Changing a minibinder against a Campylobacter periplasmic protein

Our target is a periplasmic protein from Campylobacter, or possibly one domain of it: MKKIIFYLLSMISFAFADIYNEIENKVLQFVKNDESLYKDEDEFGFKIENKDEVAIFKIENYVDNEFKPHSDILNLKLSIINKKINKINPKSIAFDELRLNKLELQNEINKLQENRAKLKKDASGEYYKKISQWPIRQLSVV

Our first parent is this minibinder: MSIDDDDIEYSEEGWARVIAALQSIVDNADDDELSDILDRLYDIVHNIPPDGAVEALYKLVDQLQ

A model of the two together, with the target as the first chain:
Amino acid sequence: MKKIIFYLLSMISFAFADIYNEIENKVLQFVKNDESLYKDEDEFGFKIENKDEVAIFKIENYVDNEFKPHSDILNLKLSIINKKINKINPKSIAFDELRLNKLELQNEINKLQENRAKLKKDASGEYYKKISQWPIRQLSVV
Amino acid sequence: MSIDDDDIEYSEEGWARVIAALQSIVDNADDDELSDILDRLYDIVHNIPPDGAVEALYKLVDQLQ
């Protein structure tokens, strides 16, 4: 692996960790603070059927929305790199550099998808942890 | 469908229009312009949180039109 490629991979990994940490923090704050996730009853006082499934769907949708802007931009970058590759002599050094950049970008997209899936699992886990700790009113004697 | 950009219901559609506009700019760009666009997109993805990335892309498209 060339030194330039190794350096670029290191820089990309560091920057992505910061952005993913910010998304993770927002998602976990949503799970912690959004009261609608924890309602047992609808607006009419009837018990919500499948409450946990509804809450998980809301959490997963929130995660997808947080990742969508970066996902769309990365796919647009892939489109641009493909366009540049199609214009360049395949025997050139520039072609080889673009091909390696494309591989890095594809890896970046795959990492985003993996991080999104992991965050869905982690946020769902935090939901279940929180409902297991929900206070029991007036019956909390040990 | 409304053509009004002020409705929050159309934020998904507004984003799709911005992505499509940037794709159109890319289709007409020369190699130097493509390299500049790639650098700007790199900065947005790696330096700006998701909320700011949407606004940053709107501004980039505005500058390039």

The structures and binding changes are all computed from predicted interfaces, and none is measured.

We begin with W15Q, Q23F and A53T, which are predicted to weaken binding greatly. In the parent, W15 on helix 1 lies against target P69, D72 and I73 and hydrogen-bonds to D72, while Q23 bonds to target S79. Glutamine lacks the broad ring, and phenylalanine lacks the polar tip. Either might matter more than the peripheral A53, but the variant has no reliable pose to check.

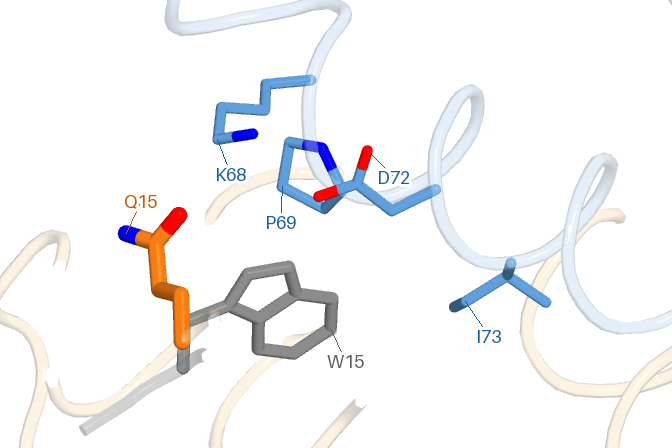
W15Q near target P69, D72 and I73, with the old side chain gray, the new one orange and target residues blue. Here and below, any dashes link polar atoms that lie close in one sampled model; some don't hold up in repeat predictions, and the text doesn't count them.

Next come A29L and I37V, probably far looser than the parent. Binder A29, in a loop, only grazes target K83 and K87, and I37 on helix 2 rests on target I80. Valine may leave a gap there, though the complex is too uncertain to tell.

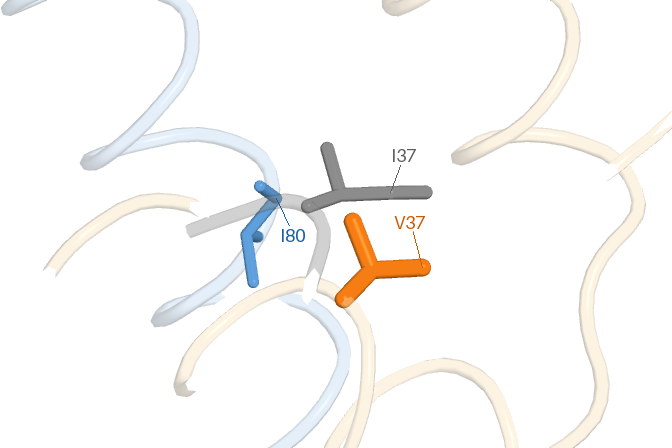
I37V beside target I80.

For W15P, D27N and L41F, the prediction is a large loss of affinity. Binder D27 bonds to target K83 through the backbone, and L41 fits among target I73, L76 and K77. No dependable structure emerges, but proline removes the ring at 15 and could distort helix 1, while phenylalanine might crowd position 41.

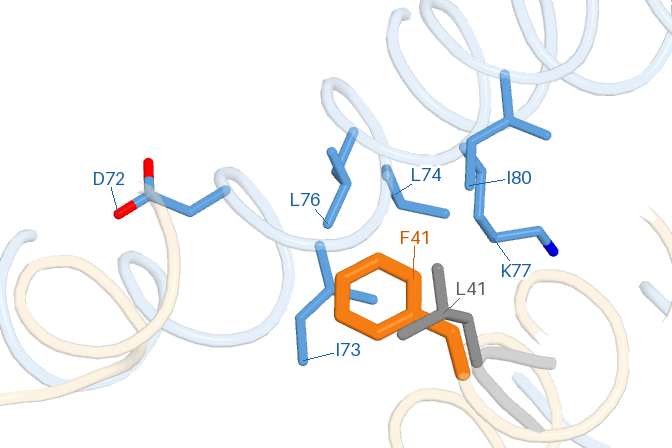
L41F among target I73, L76 and K77.

After D27F and I37L, the binder is expected to hold on much more loosely. Its placement is unclear. Phenylalanine removes a negative charge near target K83, and leucine branches differently against target I80, so either is a suspect.

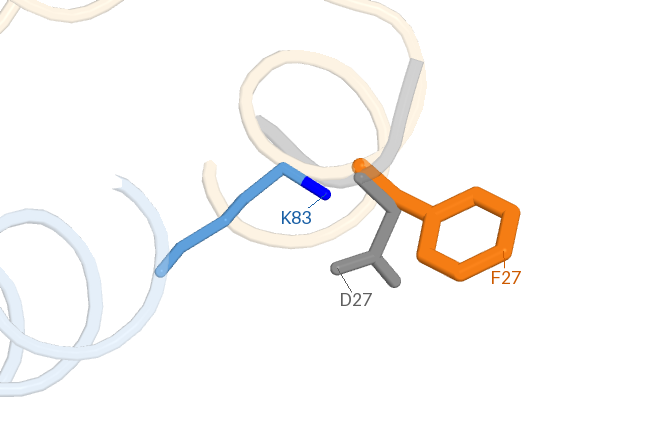
D27F beside target K83.

The W15N, V45L, H46R variant probably binds far worse. In the parent, helix 2 sets V45 against target H70 and I73, while H46 just brushes target A15. Without a trustworthy pose, we can only suspect the missing tryptophan again.

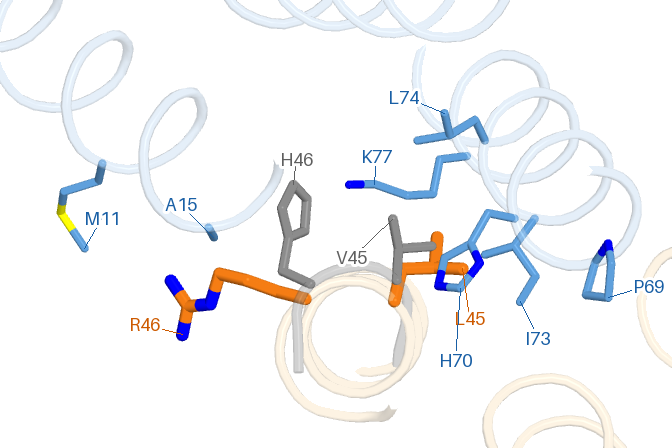
V45L and H46R near target A15, H70 and I73.

Together, V26I and V45I leave predicted binding essentially unchanged. Binder I26 keeps target I80, reaches L76 and adds a backbone hydrogen bond to K83, and binder I45 extends to target L74. These hydrophobic patches seem to accept an extra carbon without rewarding it here. We keep the starting design.

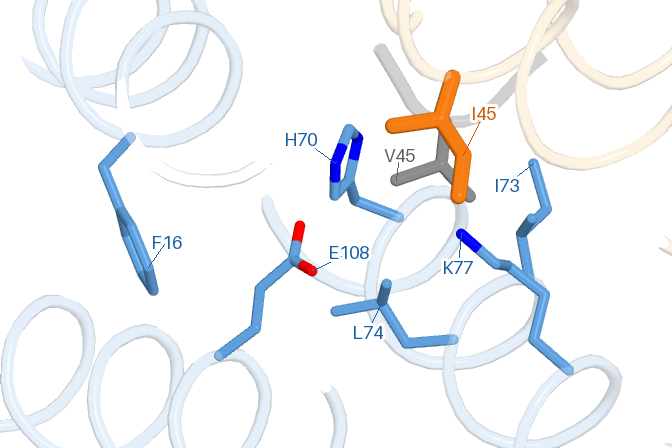
V45I near target H70, I73 and L74.

Now take I19N and Y42I, probably much looser than the parent. Binder I19 leans on target D72, and Y42 hardly meets target K77. The variant cannot be placed with confidence; perhaps asparagine, small and less suited to a helix, undermines the packing of helix 1.

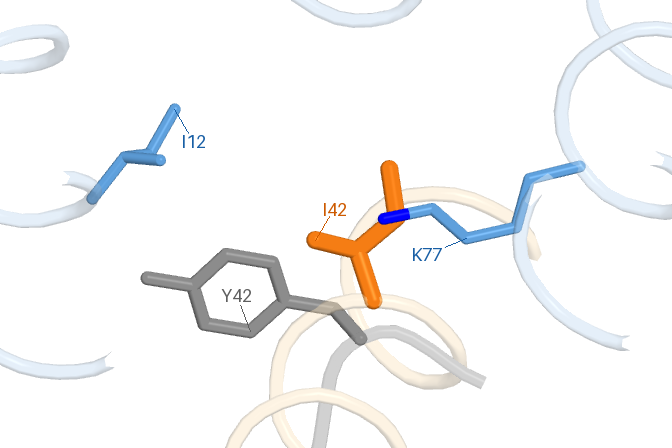
Y42I near target I12 and K77.

With V26N, A29E and P50I, we predict a steep loss of affinity. Binder V26 covers target I80, and P50 on helix 3 sits against target I23 and H70. A polar amide facing I80 or the loss of a rigid proline could be costly, but the pose is unresolved.

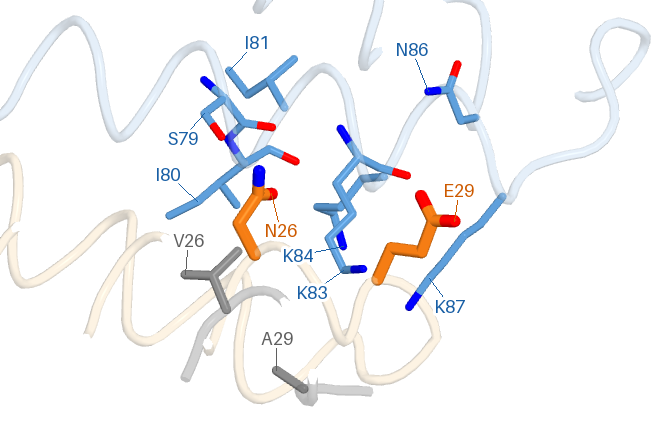
V26N and A29E near target I80, K83 and K87.

After L22I, Q23L and V26I, the modelled binder holds on far more loosely and finds no convincing position. V26I was tolerated earlier, so suspicion falls on the other changes. Binder L22 and Q23 both touch target L76, and leucine at 23 cannot make the side-chain bond to target S79.

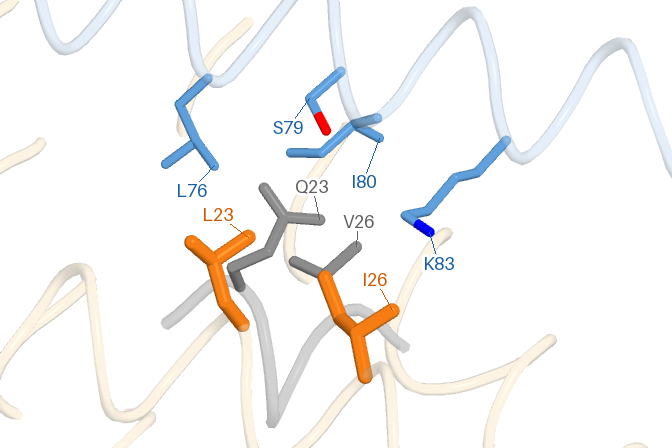
V26I and Q23L near target L76, S79 and I80.

The A29G, Y42N variant probably binds about as well as the parent. Binder G29 stays peripheral, and N42 hydrogen-bonds to target K77, which tyrosine only skimmed. Elsewhere, binder V26 gains a backbone bond to target K83 and L38 loses target I81. These may offset each other, and we carry neither change forward.

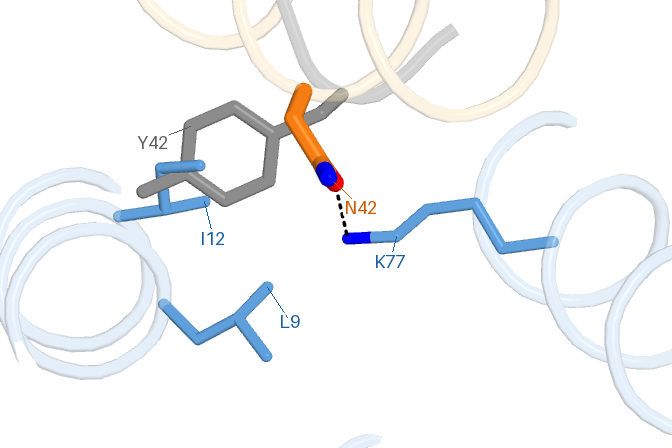
Y42N near target I12 and K77.

The pair D27E and I37V is predicted to weaken binding, and its pose is doubtful. The charge near target K83 survives, so length or shape may be at issue, either there or against target I80. Neither change has been tested alone.

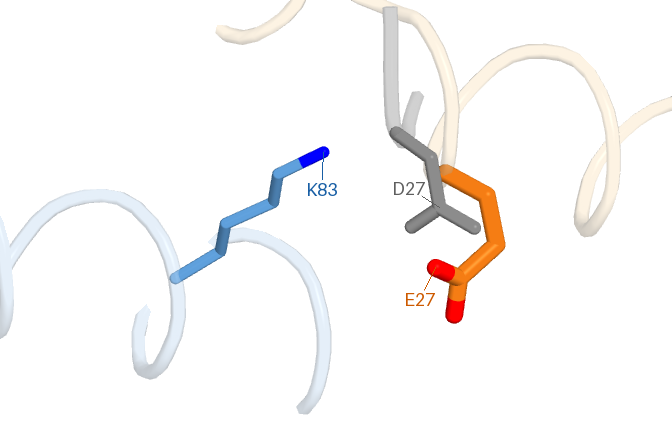
D27E beside target K83.

Consider L38F, Y42S and V45I, probably far tighter than the parent. Binder F38 lays a larger surface against the same target K77, I80 and I81. S42 hydrogen-bonds to K77, and I45 reaches target L74. Fuller packing beside a small polar partner for the lysine may suit this surface, though we cannot divide the credit. This becomes the parent.

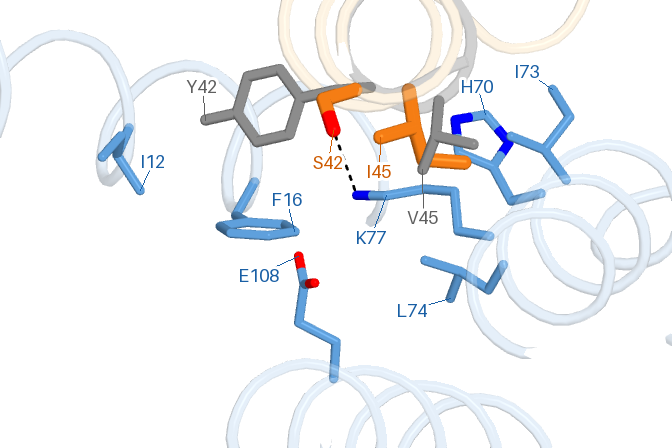
V45I and Y42S near target I73, L74 and K77.

For V26I and F38L, the prediction is no real change in affinity. Binder L38 retains the ring's partners, while I26, I19 and L41 all pick up target L76. Either that packing compensates for the ring, or the ring is not essential. The parent stays.

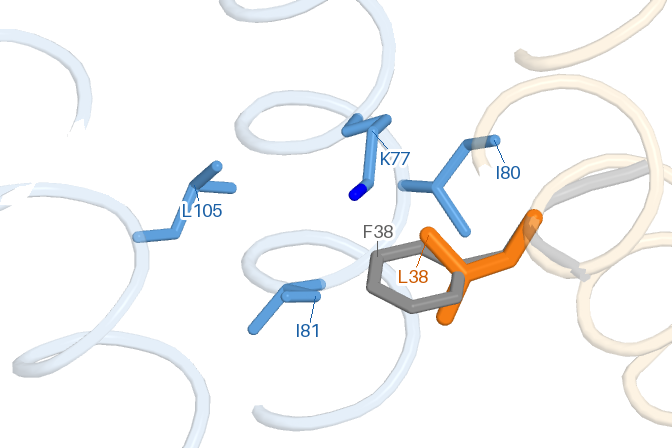
F38L near target K77, I80 and I81.

After S35E, I44M and P49G, the binder is expected to grip much more loosely. Binder E35 loses serine's hydrogen bond to target K84, and M44 and G49 give up already faint contacts. Binder D31 trades its K84 salt bridge for one with target K87, L34 loses K84, and I45 loses target H70. Despite small gains elsewhere, both ends of helix 2 appear to loosen.

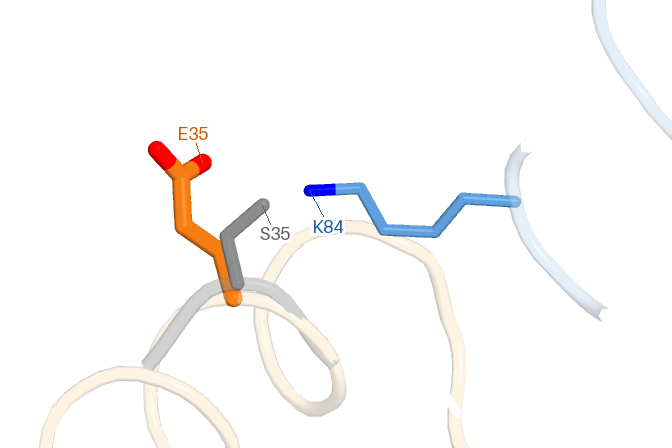
S35E beside target K84.

The W15I, L34Y, D51H variant probably binds far worse, with no credible pose. Besides removing the tryptophan, it puts a bulky ring where binder L34 nestles among target I80, K83 and K84. Replacing binder D51 relieves a like-charge approach to target E66 but sacrifices the salt bridge to target K26.

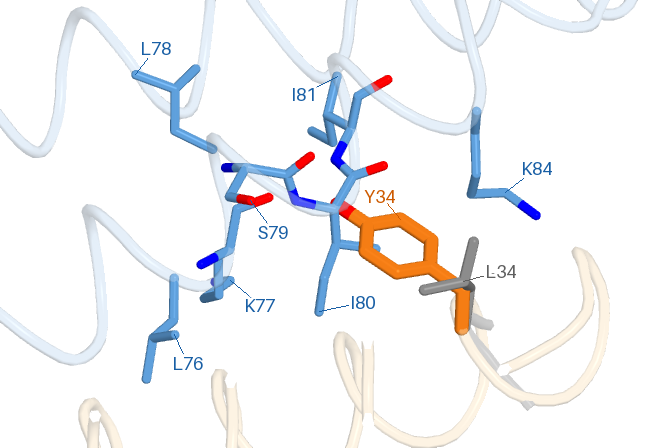
L34Y near target I80, I81 and K84.

Combining L41W and H46F sharply weakens predicted binding. Binder L41 touched target I73 and K77, but W41 makes no lasting contact. Binder F46 exchanges histidine's hydrogen bond to target E108 for packing on K77. The whole binder shifts, pulling its L34 off target I80 and its F38 off K77. Tryptophan may simply be too large here.

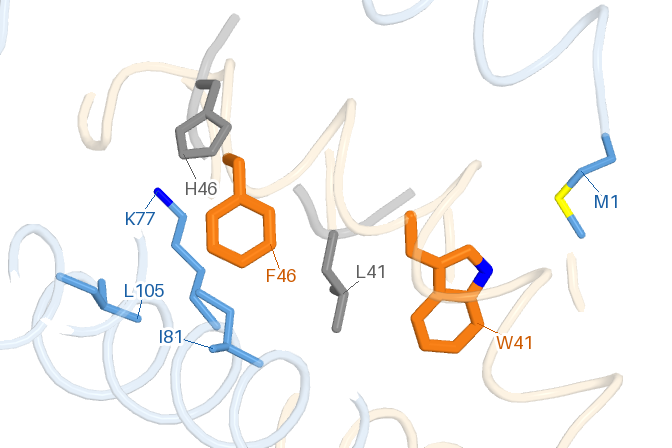
H46F and L41W near target K77, I81 and L105.

Then come V26I and I48Y, probably tighter than the parent. Binder I26, I19 and L41 again gain target L76. In the loop, Y48 makes a backbone hydrogen bond to target H70, which I48 only grazed in this parent, and binder D51 no longer crowds target E66. V26I brought no net gain in earlier combinations, so the loop change may contribute. We adopt both.

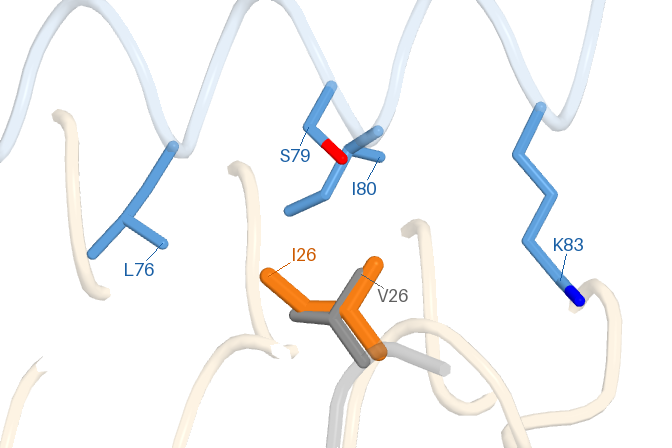
V26I near target L76, I80 and K83.

For F38W, I45L and H46K, we predict about the same affinity. Binder W38 adds target L105, L45 keeps isoleucine's partners, and K46 gives up packing on target A15 to brush target I19. There seems to be room for a larger ring at 38, but with no net benefit the parent stands.

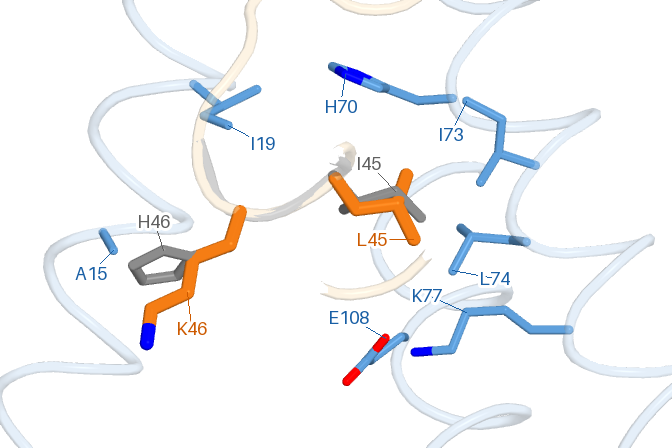
I45L and H46K near target A15, I19 and L74.

After I45V and Y48L, the modelled binder holds on more tightly than the parent. Binder V45 still touches target H70, I73 and L74, and L48 keeps the backbone bond to H70. The contacts do not explain the gain, though they suggest the bond needs no tyrosine ring. We keep both changes.

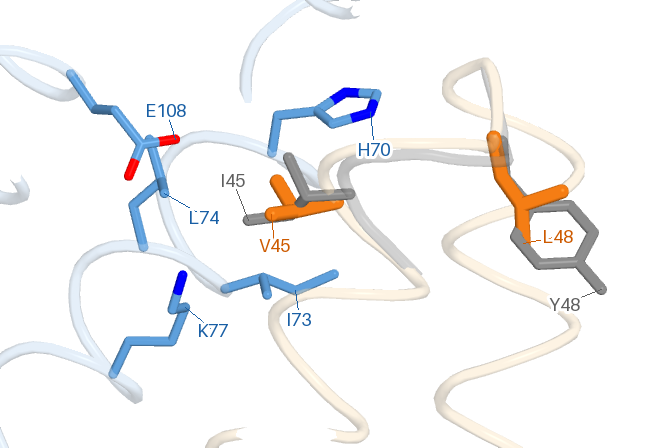
I45V and Y48L near target H70, I73 and L74.

That variant is our best overall, with a confidently modelled interface and much stronger predicted binding than the start. It carries V26I, L38F, Y42S and I48L: MSIDDDDIEYSEEGWARVIAALQSIIDNADDDELSDIFDRLSDIVHNLPPDGAVEALYKLVDQLQ

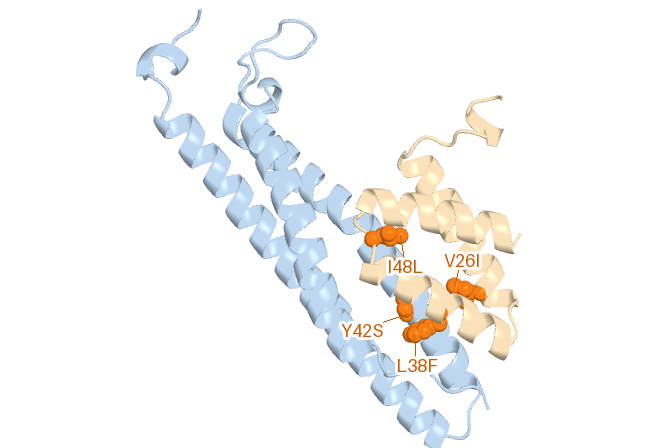
The final complex, with the target pale blue, the binder pale orange and side chains that differ from the start as orange spheres.

So what does this target want? The predictions favor hydrophobic cover along its helix from P69 to K84, especially over I73, L76 and I80. On the binder, that means tryptophan at 15, which also bonds to target D72, and aliphatic side chains at 19, 22, 26, 34, 37, 41 and 45. Position 38 accepts leucine or an aromatic ring, and leucine serves at 48, where the bond to target H70 uses the backbone.

Around that core, the predictions favor polar partners: binder Q23 for target S79, D27 near K83, S35 for K84, a small polar residue at 42 for K77, and D51 for K26. They argue against replacing the binder's W15, D27 or I37, putting rings at 34 or 41, or making 19 or 26 polar. Every variant combined changes, so these preferences remain inferences from the company each change kept.